# Designing a Minibinder for a YrrC Family Helicase

The target comes from a YrrC family ATP-dependent DNA helicase of Arcobacteraceae, and the sequence used may be just one domain. The site combines strands, their neighboring loops and a helical patch. The binder has 64 residues in three helices. No binder here has been made or assayed, so all structures and binding effects are computed predictions.

Target sequence: MSENNQGEKLFNLSGVLKKVLYKNEETKYIIAVLENNQKICGNYFDTDIEKLVGEEIILKGDWTTHKKYGVQFQFQTLELREAEIFFFLTKIVKGIGKKFAHELLEKYDEEKLVEILNEKPEELLNFKGIKEKKLDKIVSSWNKFKHLRELGAFLSKFGVTSNLINKIYSHFSEVDNLIDKIKKIHIC

Starting binder: MTEEEREQLEEAGLQVLDQMLENGMSFKQAGKDLYRNDREIIGDEAKEFTKKVEKKYEKEFMNQ

Computed backbone of the complex, before any changes:
Amino acid sequence: MSENNQGEKLFNLSGVLKKVLYKNEETKYIIAVLENNQKICGNYFDTDIEKLVGEEIILKGDWTTHKKYGVQFQFQTLELREAEIFFFLTKIVKGIGKKFAHELLEKYDEEKLVEILNEKPEELLNFKGIKEKKLDKIVSSWNKFKHLRELGAFLSKFGVTSNLINKIYSHFSEVDNLIDKIKKIHIC
Amino acid sequence: MTEEEREQLEEAGLQVLDQMLENGMSFKQAGKDLYRNDREIIGDEAKEFTKKVEKKYEKEFMNQ
Repeated sequence: MSENNQGEKLFNLSGVLKKVLYKNEETKYIIAVLENNQKICGNYFDTDIEKLVGEEIILKGDWTTHKKYGVQFQFQTLELREAEIFFFLTKIVKGIGKKFAHELLEKYDEEKLVEILNEKPEELLNFKGIKEKKLDKIVSSWNKFKHLRELGAFLSKFGVTSNLINKIYSHFSEVDNLIDKIKKIHIC
Repeated sequence: MTEEEREQLEEAGLQVLDQMLENGMSFKQAGKDLYRNDREIIGDEAKEFTKKVEKKYEKEFMNQ
């Protein structure tokens, strides 16, 4: 009955992502190591995990010990320690550097900038260095970035774990785009 | 690629193969999926790595 309540209490782990060792593009399951060589595994939906190499990340999940493969952290969630908007501006949107992103965040702060991107992006035209073409790139990238984040949160909220996703994938692996099909079912 | 990196990649591949098989995937499909995903990460070197993994489990692949 009480297999244990540890499923309700998640451990925290943070570190700098060093290297991705395995990535399944259909399930988004990864195996990676942090700079201290601590192995982590789980499903990451928000963006291509390779873009996070070199960034400090915050993981919530459980420690596991595999008799054959040793200790690893099975994360349920993986988030950047830095503000997501700064990561978005510098790593997702092409042509924006760290200096430019800092200037934007000095003027609008994080919460206001997110509000602008969501509701009234034309205000960014008032910022030096943003014209219509660059604004269009920023907004389209932001909407894609948000959609992937929402999918990851949705799957986590309904208890879809990496073990479950991988098990479904193993039984239906000859069905193309399994994650896309799951997403279509649940988004509609 | 360093020897440490190669060992880490090989261990991850074996771990994934074991997980796929434990979850009911056939050896044939697991080998195909491992090769595809390793190629996306390490490129053409994945061919030799995947062959090492398949050779280690060769008897089981031949029974599929």

Each mutant is built on, and compared with, the best design so far, called the incumbent. Substitutions always refer to the binder.

## 1. Asn37His

Q: Binder Asn37, in helix 2, hydrogen-bonds to target Tyr22 and rests against Tyr22, Lys23 and Asn24. Does Asn37His leave binding better or worse?

A: Better, by prediction, and this mutant becomes the incumbent. Histidine keeps the same packing partners but hydrogen-bonds to target Asn24 instead. Its compact polar ring probably covers this surface more fully while remaining able to bond.

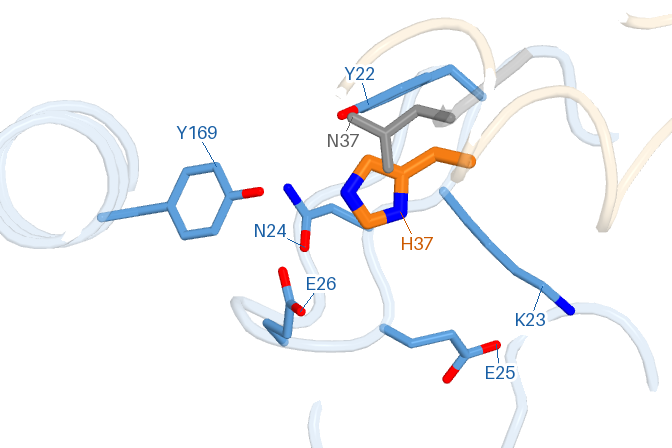
Asn37His is shown beside target Tyr22, Asn24 and Glu26, with the old side chain gray, the new one orange and target residues blue. Each close-up shows one of several predicted models, with close polar atoms joined by dashes; the text goes by what most predictions agree on, which may be fewer bonds.

## 2. Asp18Leu

Q: Binder Asp18, in helix 1, forms a salt bridge with target Lys68 and touches Tyr69. How would binding shift with Asp18Leu?

A: It is predicted to weaken sharply, so the incumbent stays. The mutant cannot be placed reliably on the target. Leucine offers neither charge nor side-chain hydrogen bonding, which this loop seems to need.

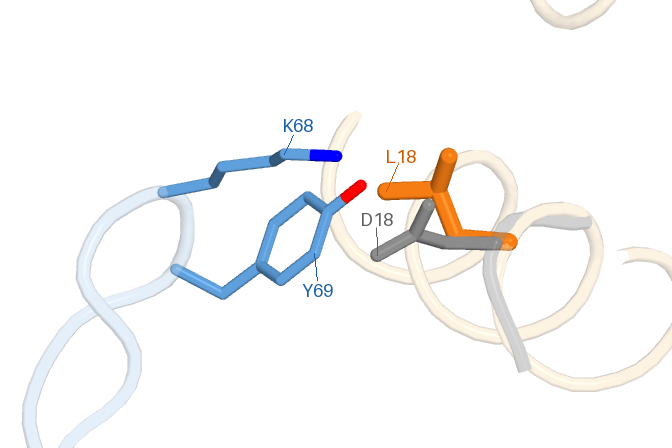
Asp18Leu, overlaid on the earlier pose, appears with target Lys68 and Tyr69.

## 3. Leu9Phe and Leu14Phe

Q: In helix 1, binder Leu9 lies against target Leu21, while binder Leu14 touches target Tyr69 and bonds to it through the backbone. True or false: Leu9Phe with Leu14Phe would cost some binding.

A: False; predicted binding improves, and both substitutions carry forward. Phe9 spans target Lys19 and Leu21, and Phe14 keeps both interactions with target Tyr69. The rings plausibly bury more nonpolar surface, though neither can be credited alone.

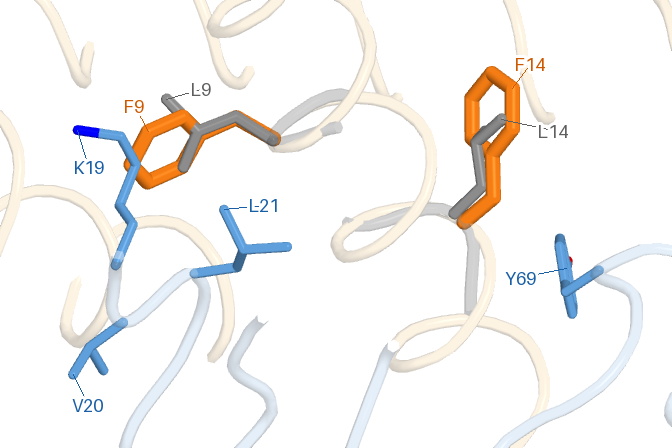
Leu9Phe and Leu14Phe are shown with target Lys19, Leu21 and Tyr69.

## 4. Asp33Gln

Q: Binder Asp33, in helix 2, touches and hydrogen-bonds to target Tyr169. Would Asp33Gln make a stronger or a weaker candidate?

A: Weaker, the prediction suggests, and it is dropped. Glutamine keeps both interactions, so the contacts do not explain the loss. A longer, more flexible side chain may cost more to hold in place.

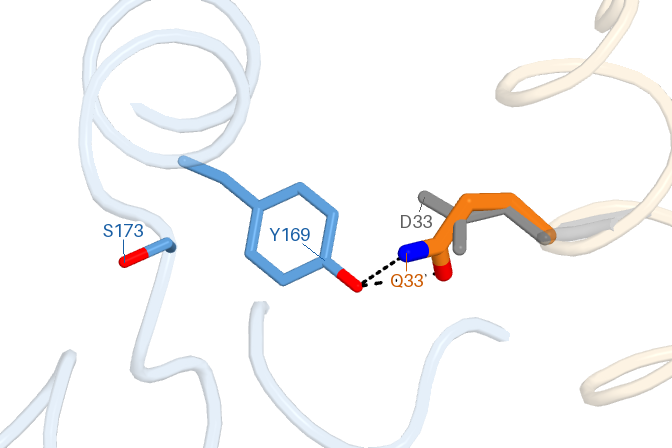
Asp33Gln is shown near target Tyr169 and Ser173.

## 5. Phe9Leu and His37Tyr

Q: Binder Phe9 covers target Lys19 and Leu21. Binder His37 sits against target Tyr22, Lys23 and Asn24, bonding to Asn24 and the Lys23 backbone. With Phe9Leu and His37Tyr, does the binder hold on less or more avidly?

A: Much less avidly, as modelled, so the incumbent stands. Leu9 reaches only target Leu21, while Tyr37 touches target Tyr22 and bonds to the Leu21 backbone. The binder shifts, losing its Glu5 salt bridge to target Lys19 and contacts with target Lys167 and Ser170. Tyrosine may be too long here, although undoing Phe9 could also contribute.

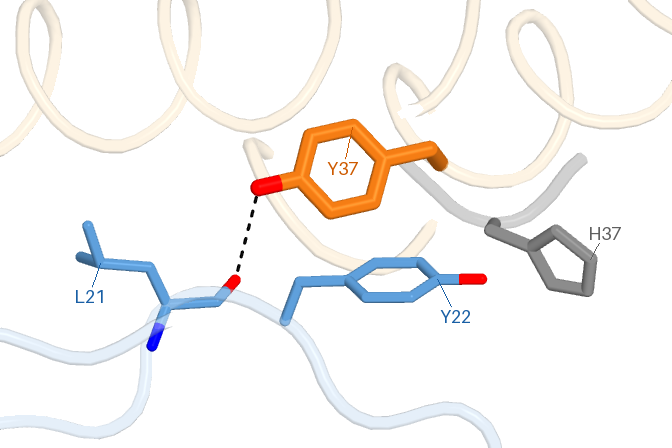
His37Tyr appears with target Leu21 and Tyr22, with the old binder overlaid on the new pose.

## 6. Asp33Glu

Q: Binder Asp33 rests on target Tyr169 and hydrogen-bonds to it. Does Asp33Glu weaken the interaction?

A: Yes, it is predicted to, and aspartate stays. Glutamate makes no lasting target contact, and binder Arg36 also loses its bond to target Tyr169. Glutamate and glutamine are both one carbon longer than aspartate, which suggests that length matters here.

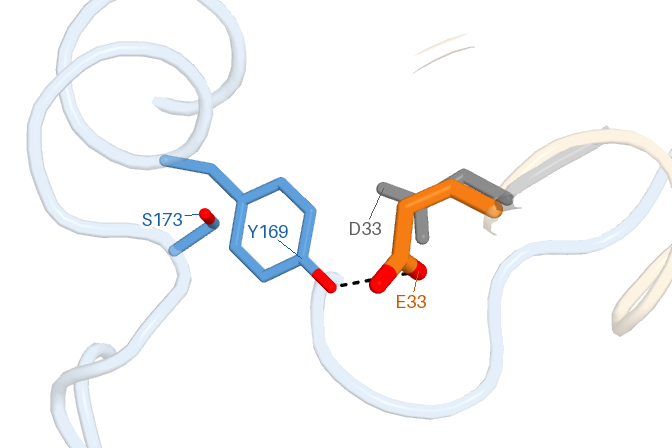
Asp33Glu is shown near target Tyr169 and Ser173.

## 7. Arg36Ala, Ile41Val and Phe61Trp

Q: In helix 2, binder Arg36 pairs with target Glu26 and bonds to Tyr169, and binder Ile41 touches target Tyr22 and Lys23. Binder Phe61, in helix 3, leans on target Lys68. Do Arg36Ala, Ile41Val and Phe61Trp leave binding better or worse?

A: Far worse, by prediction, and none is kept. Ala36 and Trp61 have no consistent target partners, Val41 only grazes target Val20, and binder Asn23 leaves target Lys167. Losing a salt bridge along with nonpolar packing is a likely cause, but the blame cannot be divided.

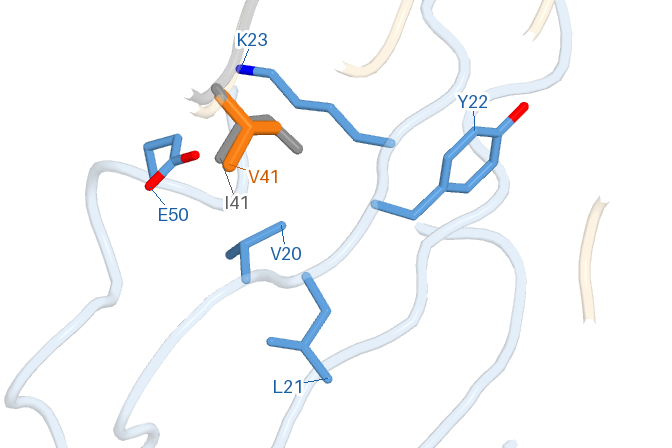
Ile41Val is shown with target Val20, Tyr22 and Lys23.

## 8. Glu11Gln, Gln15Glu and Gln19Glu

Q: Along helix 1, binder Glu11 pairs with target Lys39 and touches Tyr69. Binder Gln15 contacts target Ile31 and Tyr69 and bonds to Lys39 and Gln72, while binder Gln19 touches and bonds to target Tyr29. How would binding shift with Glu11Gln, Gln15Glu and Gln19Glu?

A: It is expected to weaken greatly, leaving the incumbent in place. No dependable bound arrangement emerges. Glutamate lacks glutamine's hydrogen-bond donor and is costly to bury, which may matter at 15 and 19, but no substitution is isolated.

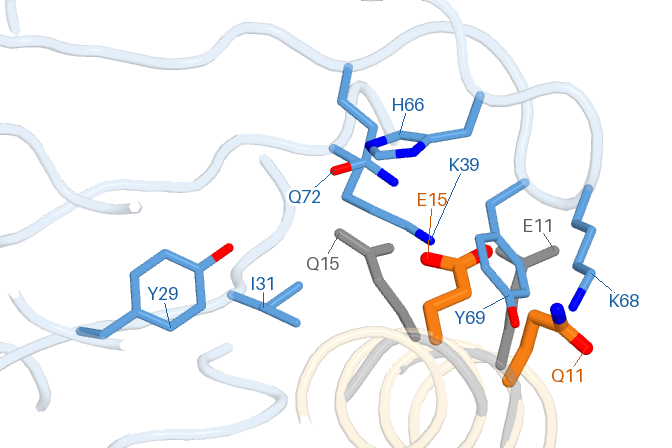
Gln15Glu and Glu11Gln, overlaid on the earlier pose, appear with target Ile31, Lys39, Tyr69 and Gln72.

## 9. Phe9Val and Leu34Asn

Q: Binder Phe9 lies across target Lys19 and Leu21, and binder Leu34, in helix 2, meets target Tyr22. True or false: Phe9Val with Leu34Asn would cost some binding.

A: True; predicted binding falls, and the pair is discarded. Val9 touches only target Leu21, and Asn34 scarcely reaches target Tyr22. Binder Glu5 loses its salt bridge, though binder Met25 gains contact with target Tyr169. Both substitutions remove nonpolar cover from the strand, the probable reason.

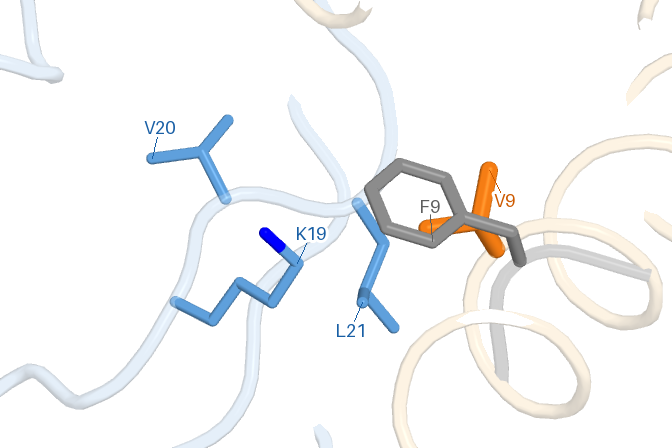
Phe9Val is shown with target Lys19, Val20 and Leu21.

## 10. Phe9Ile, Asp18Leu and Gln19Met

Q: Binder Phe9 contacts target Lys19 and Leu21, binder Asp18 bonds to target Lys68 and Tyr69, and binder Gln19 bonds to target Tyr29. Would Phe9Ile, Asp18Leu and Gln19Met make a stronger or a weaker candidate?

A: A much weaker one, as computed, so nothing carries forward. The binder's placement is again uncertain. Asp18Leu alone had this effect, so it may suffice as an explanation, and little is learned about the other two.

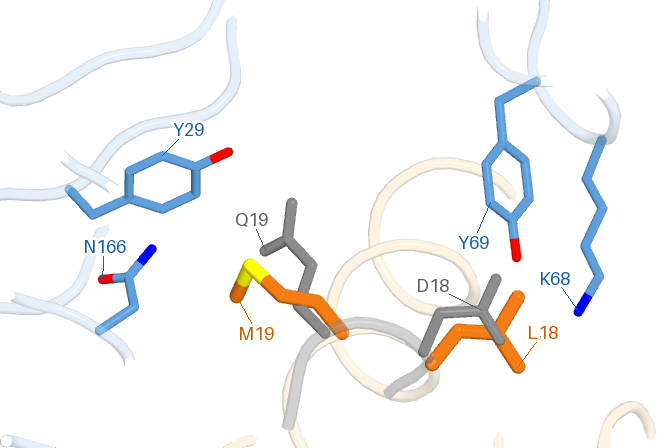
Gln19Met and Asp18Leu, overlaid on the earlier pose, appear with target Tyr29, Lys68 and Tyr69.

## 11. Glu11Phe and Met25Trp

Q: Binder Glu11 pairs with target Lys39 and touches Tyr69. Binder Met25, in a loop, rests on target Ser170. With Glu11Phe and Met25Trp, does the binder hold on less or more avidly?

A: Less avidly, by prediction, and the incumbent remains. Phe11 only brushes its former partners, while Trp25 covers target Tyr169 and Ser170. Binder Gln15 gains a bond to target Tyr29, but binder Asp33 and Ile41 stop packing against target Tyr169 and Lys23, respectively. The bulky rings may disturb neighboring contacts; either could be responsible.

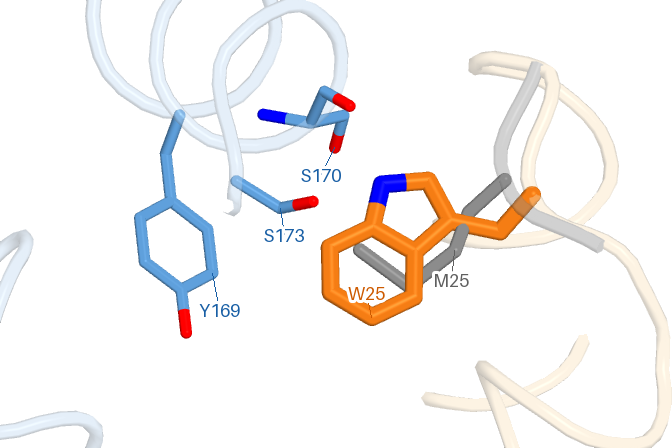
Met25Trp is shown with target Tyr169, Ser170 and Ser173.

## 12. Glu11Asp

Q: Binder Glu11 makes a salt bridge to target Lys39 and lies against Tyr69. Does Glu11Asp weaken the interaction?

A: No, predicted binding is essentially unaffected, and the incumbent is kept. The shorter aspartate loses the salt bridge and just skims target Tyr69. That bridge evidently adds little, perhaps because water competes for both charges.

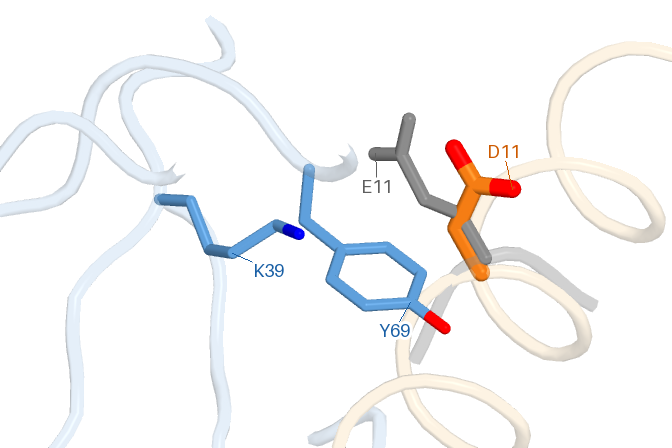
Glu11Asp is shown with target Lys39 and Tyr69.

## 13. Asp18Glu

Q: Binder Asp18 pairs with target Lys68 and both touches and bonds to Tyr69. Does Asp18Glu leave binding better or worse?

A: Worse, as modelled, so aspartate stays. Glutamate keeps the salt bridge and hydrogen bond but no longer packs against target Tyr69. Binder Phe14 loses its backbone bond to that tyrosine, and binder Gln15 leaves target Ile31. Taken with Asp18Leu, this suggests the position needs both charge and short reach.

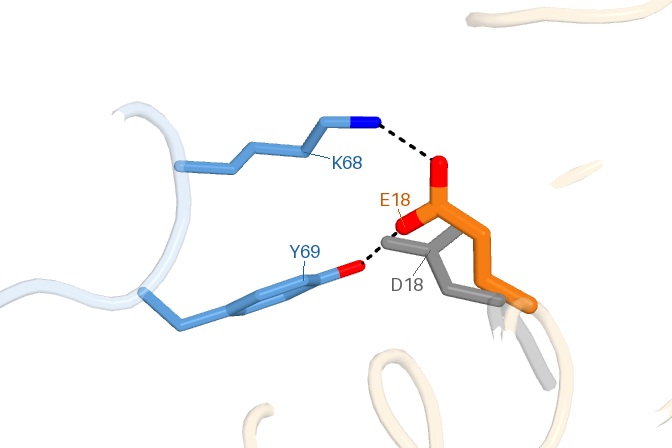
Asp18Glu is shown with target Lys68 and Tyr69.

## 14. Glu5Tyr and Val16Phe

Q: In helix 1, binder Glu5 touches and pairs with target Lys19, and binder Val16 sits against target Tyr22. How would binding shift with Glu5Tyr and Val16Phe?

A: It is predicted to drop steeply, and both are rejected. Tyr5 touches target Lys19 and Leu21 without a salt bridge, and Phe16 meets target Tyr22, Lys23, Asn24 and Ile31. The binder moves: its residues 9, 12 and 38 gain contact with target Tyr22, but Gln8 leaves target Leu21 and Phe9 loses both earlier partners. The added bulk probably pushes helix 1 out of position.

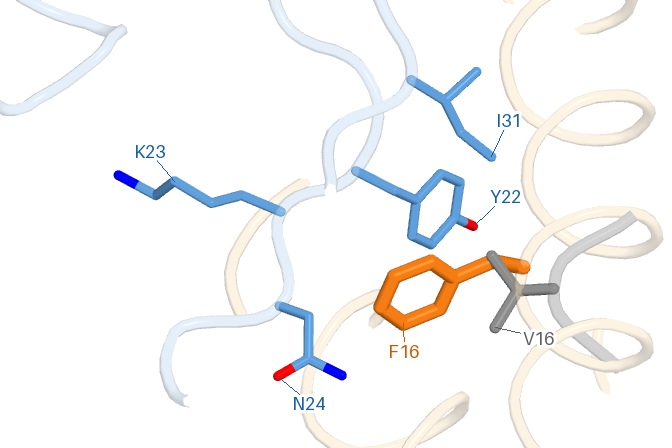
Val16Phe is shown with target Tyr22, Lys23, Asn24 and Ile31.

## 15. Asp38Asn, Ile41Leu and Phe49Ile

Q: In helix 2, binder Asp38 grazes target Leu21, and binder Ile41 contacts target Tyr22 and Lys23. Binder Phe49, in helix 3, has no regular target partner. True or false: Asp38Asn, Ile41Leu and Phe49Ile would cost some binding.

A: False; predicted binding rises, and this mutant becomes the incumbent. Leu41 reaches target Val20, Leu21, Tyr22 and Glu50, while Asn38 only brushes target Tyr22 and Ile49 stays off the interface. Binder Glu4 and Gln8 lose their bonds to target Asn37, and binder Glu11 loses its salt bridge. Broader packing by leucine may outweigh these losses, though its effect is not isolated.

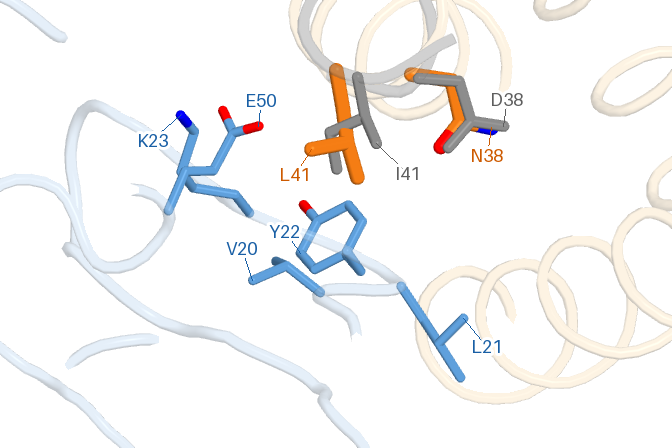
Ile41Leu and Asp38Asn are shown with target Val20, Leu21, Tyr22 and Glu50.

## 16. Glu11Gln, Glu40Lys and Phe61Tyr

Q: Binder Glu11 now only grazes target Lys39, binder Glu40 in helix 2 has no lasting target contact, and binder Phe61 leans on target Lys68. Would Glu11Gln, Glu40Lys and Phe61Tyr make a stronger or a weaker candidate?

A: Neither; it is predicted to be about equivalent, and the incumbent stays. Gln11 has no regular partner, Lys40 brushes target Glu25, Tyr61 keeps target Lys68, and binder Met25 picks up target Tyr169. Positions 11 and 40 seem peripheral, and tyrosine preserves the ring at 61.

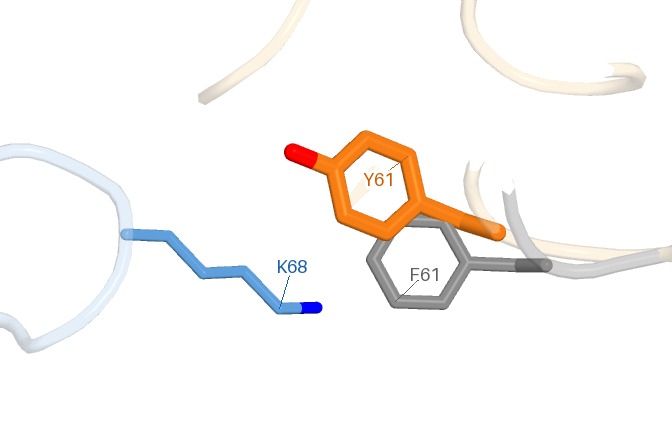
Phe61Tyr is shown with target Lys68.

## What the target wants

The best design is mutant 15, carrying Leu9Phe, Leu14Phe, Asn37His, Asp38Asn, Ile41Leu and Phe49Ile. It is predicted to bind far better than the starting binder, with a confidently modelled interface.

Final binder: MTEEEREQFEEAGFQVLDQMLENGMSFKQAGKDLYRHNRELIGDEAKEITKKVEKKYEKEFMNQ

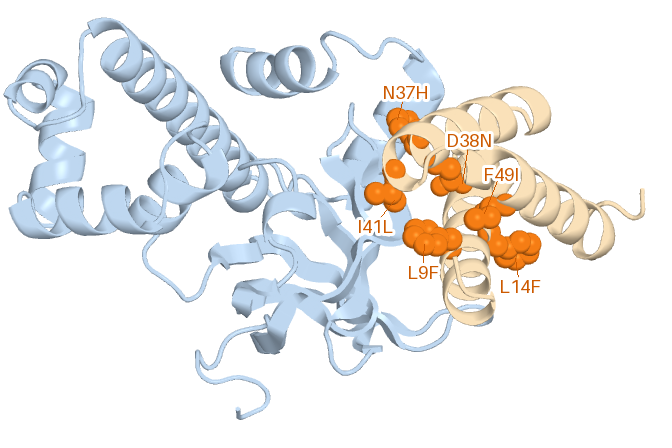
The final complex has the target in pale blue, the binder in pale orange and side chains that differ from the start as orange spheres.

The predictions favor nonpolar cover over the target strand from Lys19 to Tyr22, supplied by binder Phe9, Ala12, Val16, Leu34 and Leu41, with binder Glu5 pairing with target Lys19. At target Tyr69, they favor binder Phe14, a neutral Gln15 and a short, acidic Asp18, while binder Phe61 rests on neighboring target Lys68. Around target Asn24, Glu26 and Tyr169, they favor a polar group of binder Asp33, Arg36 and His37. The evidence is clearest at binder positions 18, 33 and 37, which were changed singly; position 11 tolerates some variation.

The predictions argue against lengthening binder Asp18 or Asp33, or making position 18 nonpolar. Less certainly, because these substitutions came in groups, they argue against shrinking binder positions 9, 36 or 41, making 34 polar, putting acids at 15 and 19, and adding bulkier rings at 5, 11, 16, 25, 37 or 61. Extra contact appears useful only when the binder keeps its position on the target.